The target is odorant binding protein 28 from Cylas formicarius.

Target sequence: MFRILILCAAIATFSDCAYNKTEKLEVFFKDCQTKTGASQEDFEAIKQRRIPDTPEGLCMVECIFSKLKIFRDGKFNKNGMVLTFTPVLKGDMGKVKKLNEVATKCEKEVATKRNEKCQMVRTLIDCFSKYGNDLGLANQ

Starting design, a 75-residue minibinder: SMEELQKRLDKIIKVLNSMEEPVSEQVIELLTFAQNVPMMFKGKEAESLLDEALDMIEDELLETGHSEAVEKIRQ

Backbone model:
Amino acid sequence: MFRILILCAAIATFSDCAYNKTEKLEVFFKDCQTKTGASQEDFEAIKQRRIPDTPEGLCMVECIFSKLKIFRDGKFNKNGMVLTFTPVLKGDMGKVKKLNEVATKCEKEVATKRNEKCQMVRTLIDCFSKYGNDLGLANQ
Amino acid sequence: SMEELQKRLDKIIKVLNSMEEPVSEQVIELLTFAQNVPMMFKGKEAESLLDEALDMIEDELLETGHSEAVEKIRQ
């Protein structure tokens, strides 16, 4: 009930703001490249959804994930992952529950690993690739 | 507790309804998730997801220039 009043007013105003999601992500990429010293080669790999081989490139990915709330205080934030990717699932509550199950499993796997030189990012991506195929997000 | 988190959600809704300025699409998406949490999850899992959603709403409001709204939420 309460969400209807806010959403009706906000939706009428924010329809044009929805186009800025891609621009917001590019700002994160540039800011994180600057903060981590990642090379242009690392930047291009990340844009193409490839994991860079360098510590600077891995730390750029961690920086981006922190801005997306996937990381918090240097740790994987499984609730942030669930919340950030829920809109991509377009209201499919079964897939949202599955996303939460996968994120919970991957939280346990990364918790046993040290994050030296941002290696937790690689562990997280590998874990999600292993368990996340059912969600259709593995190629995203 | 779930009761405390629901009171926090209600406060956020009240503050957002009083705003004359529009909020970002991400705030709307997070609010929609927060309202649906009890339908999808139970117990401590529901509490942790709701708590994170409310934190992310406050963070997004700060990042988009609505710090006065966040101050009212935290009163």

All structures and outcomes here are computed, not measured, with each effect judged by comparing predicted interfaces.

Step 1. Does the Q26->Y/S48->R variant have less affinity for the target than the starting design?

Result: Yes, it is predicted to have less. In helix 2 of the binder, Q26 hydrogen bonds to the target's K24, while in helix 3, S48 hydrogen bonds to the target's N79, including through the backbone. Both links disappear as the binder adopts a different pose. Y26 finds no steady partner, and R48 rests against the target's L137. Either bulkier side chain may be a poor fit for the original arrangement. The starting design remains the current lead.

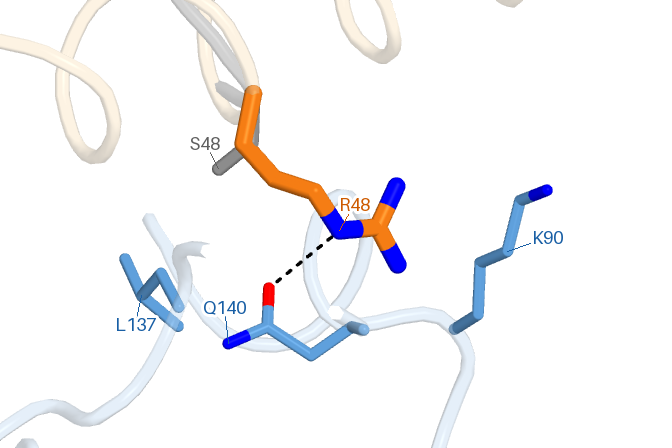
S48->R near the target's K90, L137 and Q140, with the old binder laid onto the new pose, the old side chain in gray, the new one in orange and target residues in blue. Throughout, dashed lines are the polar contacts of just the one model drawn; the text counts only contacts that most of the models share.

Step 2. If we introduce E45->R/E52->M, should we expect the binder to improve?

Result: No, expect a steep decline. Both glutamates sit in the binder's helix 3. E45 hydrogen bonds to the target's N100, and E52 forms a salt bridge with R72, hydrogen bonds to N77 and leans on N79 and L83. Methionine cannot form that salt bridge, and arginine reverses the charge at 45. The variant has no reliable predicted pose, so new contacts cannot be read.

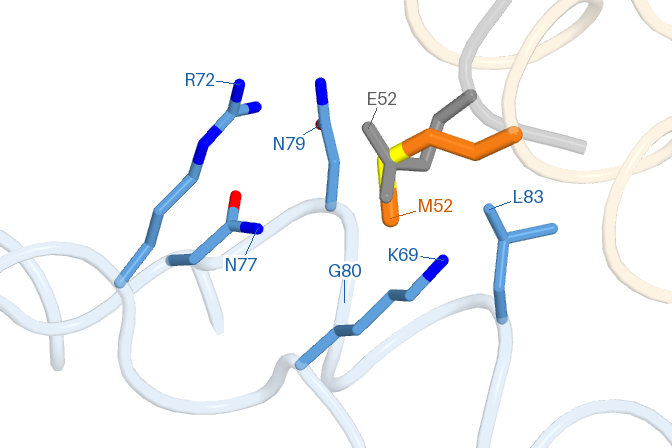
E52->M beside the target's K69, R72, N77, N79, G80 and L83.

Step 3. After T32->L/F33->W, does the binder attach better than before?

Result: No, it is predicted to attach far less well. In the binder's helix 2, T32 has no steady contact, whereas F33 lies against L83 and T86 on a target helix. Tryptophan may be too large for that spot, but the leucine arrives with it, and the model cannot place this variant with confidence.

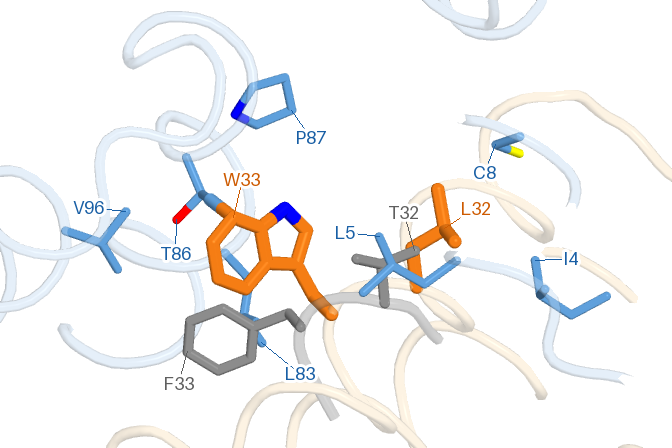
T32->L/F33->W with the target's I4, L5, C8, L83, T86, P87 and V96.

Step 4. What is the expected binding outcome of F41->S/E45->Q?

Result: Probably much weaker binding. F41, in a binder loop, covers the target's V96, K97 and N100, and E45 also holds N100. Serine gives up the broad nonpolar ring, while glutamine can still hydrogen bond but has no charge. No dependable pose emerges, perhaps because both mutations weaken the same end of the interface.

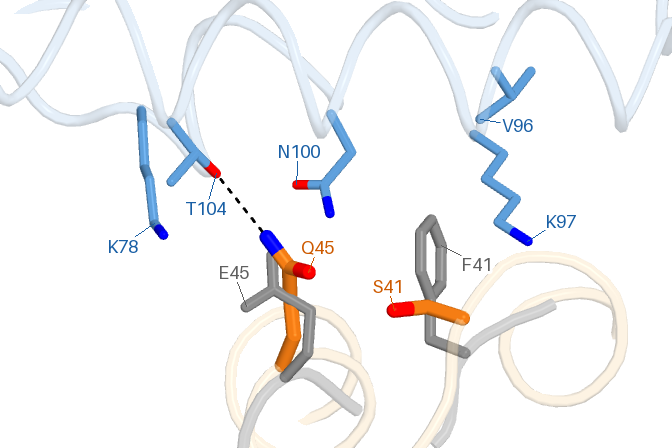
F41->S/E45->Q near the target's K78, V96, K97, N100 and T104.

Step 5. Would the E45->Q/E52->W variant bind less well than the current lead?

Result: Yes, far less well in the prediction. The binder again loses the glutamates that meet the target's N100 and its R72 and N77, and again its placement is uncertain. Tryptophan offers plenty of surface but no charge to pair with arginine. As in step 2, the two positions share the loss in unknown proportion.

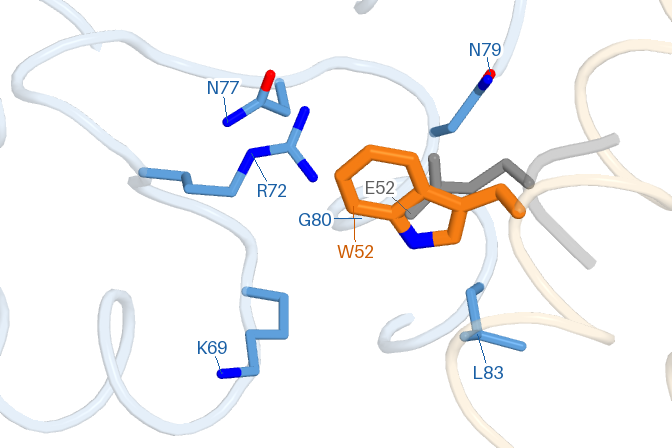
E52->W among the target's K69, R72, N77, N79, G80 and L83.

Step 6. Does the T32->K variant have less affinity than the current lead?

Result: No, its predicted affinity is about the same. Neither threonine nor lysine at this helix 2 position touches the target steadily. Elsewhere, the binder's M40 gains a backbone hydrogen bond to the target's K97, with no clear benefit. This tolerance casts more suspicion on F33->W in step 3, though leucine at 32 is untested alone. The lysine is not kept.

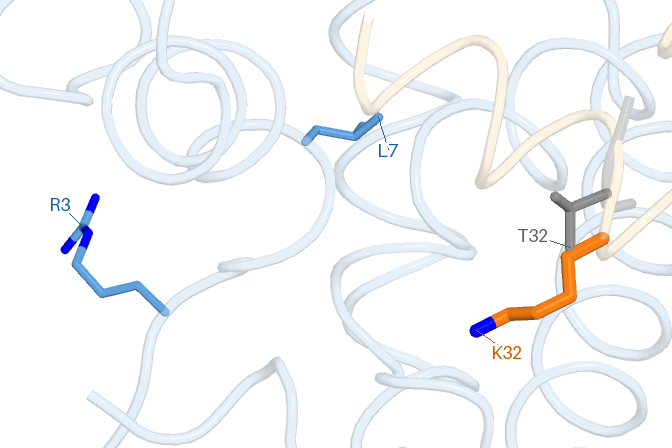
T32->K with the target's R3 and L7.

Step 7. If we introduce E52->H/D59->Q, should we expect an improvement?

Result: No, expect a large drop. The binder's E52 and D59, both in helix 3, form salt bridges with R72 and K69 in a target loop. Histidine and glutamine are polar but supply no negative charge, and the model finds no convincing pose. The likely lesson is that polarity alone does not satisfy this basic patch.

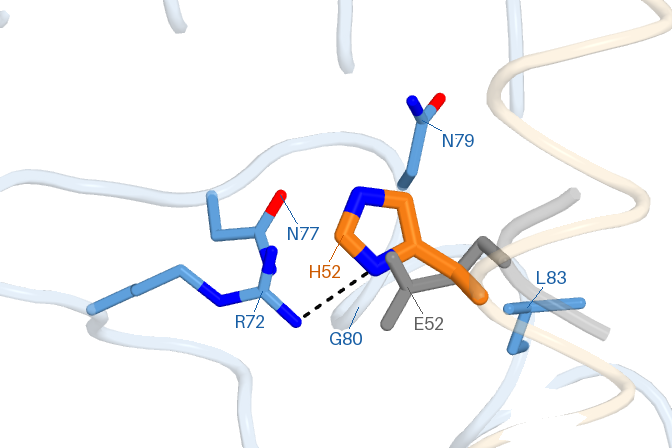
E52->H beside the target's R72, N77, N79, G80 and L83.

Step 8. With S48->D/E63->K, does the binder attach better than before?

Result: No, the modelled attachment is much poorer, with no trustworthy pose. Lysine at binder position 63 replaces a salt bridge to the target's K69 with a like charge that may repel it. Aspartate at 48 could also disturb the serine's hydrogen bonding to the target's N79. Either could account for the decline.

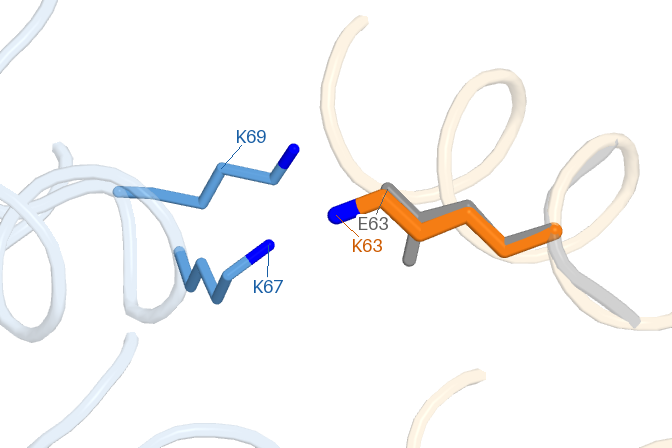
E63->K near the target's K67 and K69, with the variant laid onto the earlier design's pose.

Step 9. What is the expected binding outcome of Q26->E/F33->L?

Result: Probably improved binding. The binder's E26 only grazes the target's K21 and K24, where Q26 had a hydrogen bond to K24. L33 sits on T86 and P87, where F33 sat on L83 and T86. The pose shifts, so that the binder's L49 takes up contact with L83 as L30 lets go of it, and D59 gains a salt bridge to R72.

The smaller leucine may let the helices settle more snugly, and glutamate may suit the nearby lysines, but neither is tested alone. Both are carried forward in the new current lead.

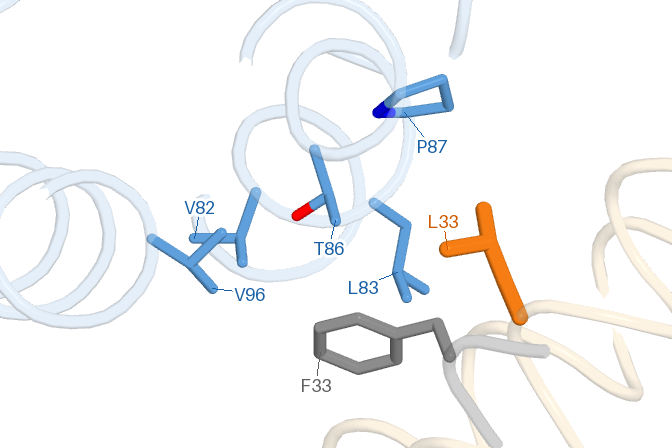
F33->L against the target's V82, L83, T86, P87 and V96.

Step 10. Would the E25->I variant bind less well than the current lead?

Result: No, it should bind about as well, according to the model. E25, in the binder's helix 2, merely brushes the target's N20, and isoleucine makes no lasting contact. There seems to be little to gain or lose here, and E25 stays.

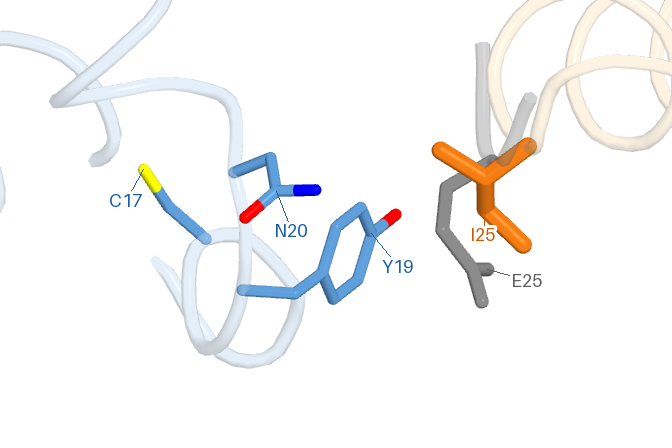
E25->I near the target's C17, Y19 and N20.

Step 11. Does the M40->K variant have less affinity than the current lead?

Result: Yes, its computed affinity is lower. The binder's M40, in helix 2, rests on the target's M93. Lysine still reaches M93 with its long chain, but the pose shifts. A charged tip probably suits this nonpolar neighbor less well than methionine does, so M40 is retained.

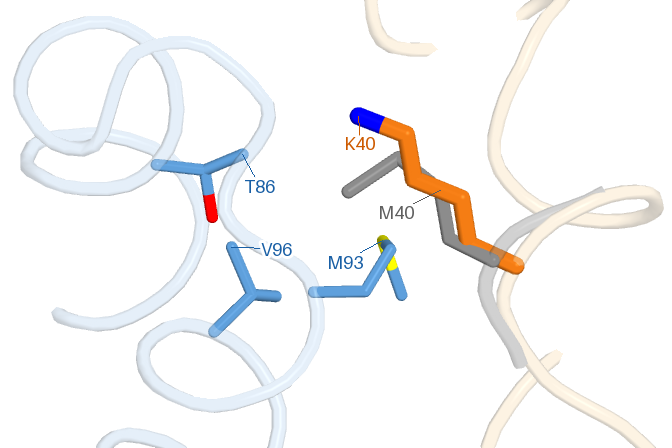
M40->K beside the target's T86, M93 and V96.

Step 12. If we introduce P22->A/M40->L, should we expect the binder to improve?

Result: No, expect a sharp decline. Binder loop position 22 has no steady target contact as either proline or alanine. L40 makes only glancing contact with the target's T86 and M93, and the pose moves. Leucine is nonpolar but shorter and branched, so it may lack methionine's reach. Losing the proline could also loosen the loop.

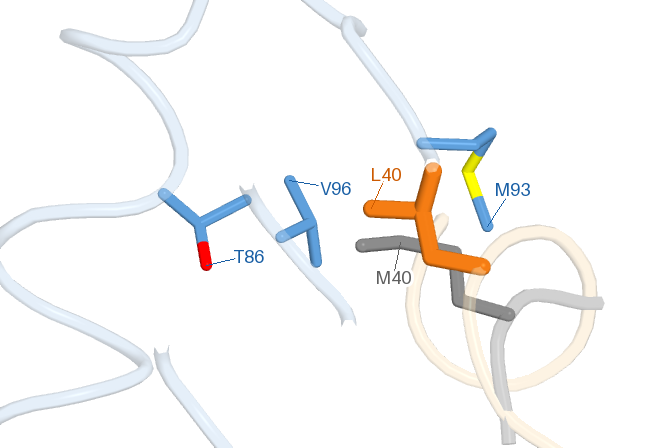
M40->L beside the target's T86, M93 and V96.

Step 13. After L16->Q/I28->D, does the binder attach better than before?

Result: No, it is predicted to attach about as before. Position 16, in the binder's helix 1, stays clear of the target with either residue. In helix 2, I28 touches the target's C8, and aspartate gives up that contact. It appears dispensable, unless the two mutations offset each other. Neither is kept.

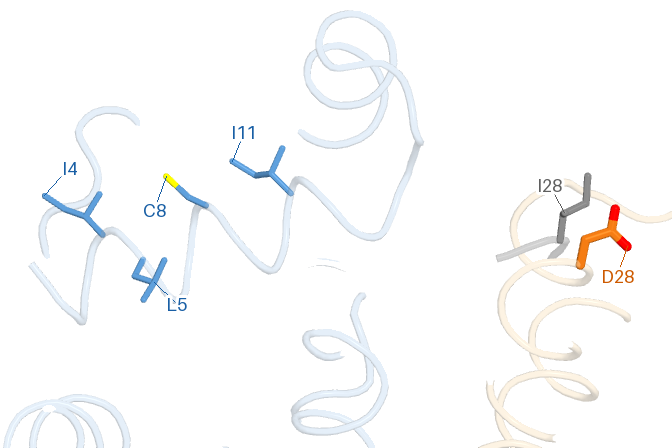
I28->D with the target's I4, L5, C8 and I11.

Step 14. What is the expected binding outcome of I28->T?

Result: Probably stronger binding. Like aspartate, threonine at binder position 28 drops the contact with the target's C8 and makes no steady new one, so the contacts do not explain the gain. Threonine keeps isoleucine's branching in a smaller, more polar form, but whether that matters is unknown. T28 joins E26 and L33 in the current lead.

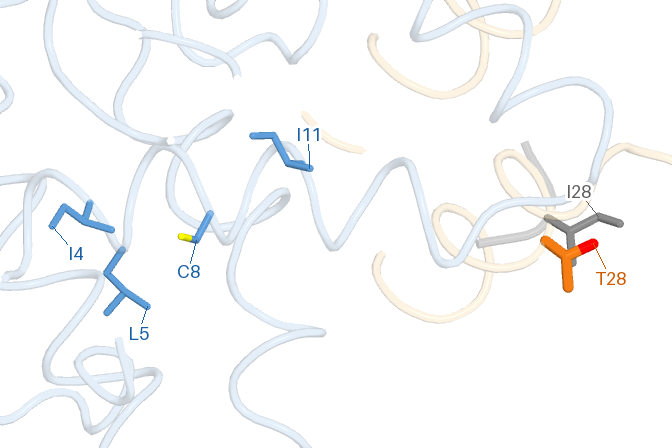
I28->T with the target's I4, L5, C8 and I11.

Step 15. Would the E29->F variant bind less well than the current lead?

Result: Yes, it is predicted to bind less well. In the current lead, E29 of helix 2 has no steady partner, while phenylalanine lies against the target's S15 and P87. Extra contact does not pay off here, and the reason is not evident from the contacts. E29 stays.

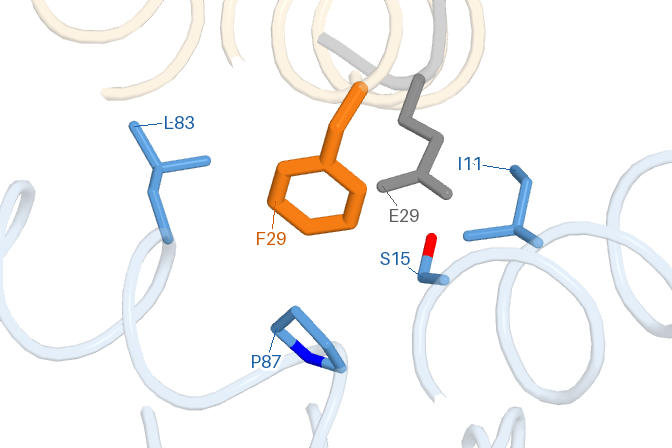
E29->F near the target's I11, S15, L83 and P87.

Step 16. Does the E29->F/M56->F variant have less affinity than the current lead?

Result: Yes, far less in the prediction. M56, in the binder's helix 3, lies on the target's K69 and L83, and phenylalanine adds R72 and G80. The pose shifts, and F29 now meets the target's L25, F28 and L68. The binder's E26 gains contact with the target's F28 and a salt bridge to K67, while L30 reaches K69.

Meanwhile, the binder's L33, M40 and F41 lose their hold on T86, M93 and V96, respectively. Since E29->F alone costs less, M56->F seems to deepen the loss in this pairing, perhaps by levering the binder off those contacts. Neither mutation is kept.

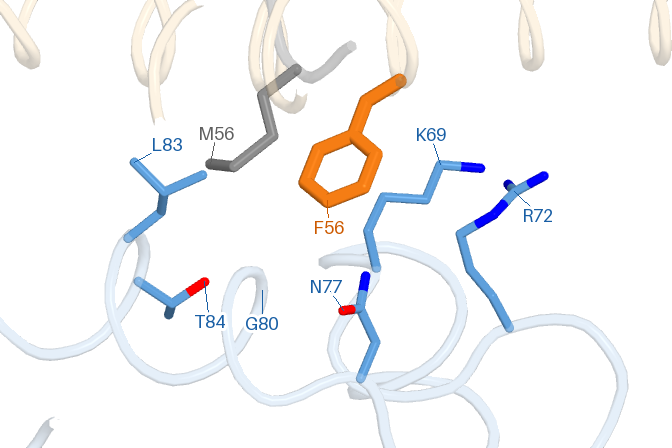
M56->F among the target's K69, R72, N77, G80, L83 and T84.

The best design overall comes from step 14 and carries Q26->E/I28->T/F33->L. It is predicted to bind far better than the starting design, with a confidently modelled interface.

Final sequence: SMEELQKRLDKIIKVLNSMEEPVSEEVTELLTLAQNVPMMFKGKEAESLLDEALDMIEDELLETGHSEAVEKIRQ

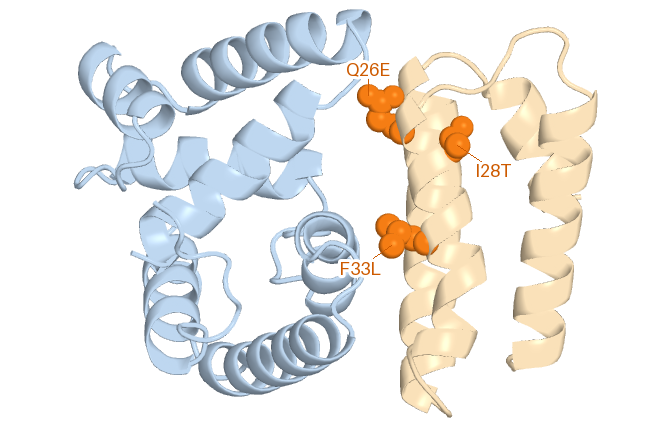
The final complex, with the target in pale blue, the binder in pale orange and the side chains that differ from the start as orange spheres.

For this target, the predictions favor a binder that combines nonpolar packing with well-placed acids. The binder's L49, A53 and M56 gather around the target's L83, with L33 on T86 and P87, methionine at 40 on M93, and the ring of F41 on V96 and N100. The acidic E52, D59 and E63 meet the target's R72 and K69, while hydrogen bonds run from E52 to N77, from a small serine at 48 to N79, and from E45 to N100. Much of this evidence comes from paired mutations, so it supports the pattern more firmly than any single residue.

At the margins, the predictions favor threonine at binder position 28 and glutamate at 26, the latter seen only alongside L33, and they tolerate the single changes tried at 25 and 32. They argue against removing or reversing the helix 3 acids, placing a charge at 40, stripping the ring from 41, or adding larger aromatic side chains at 29, 33, 52 or 56 just to make more contact.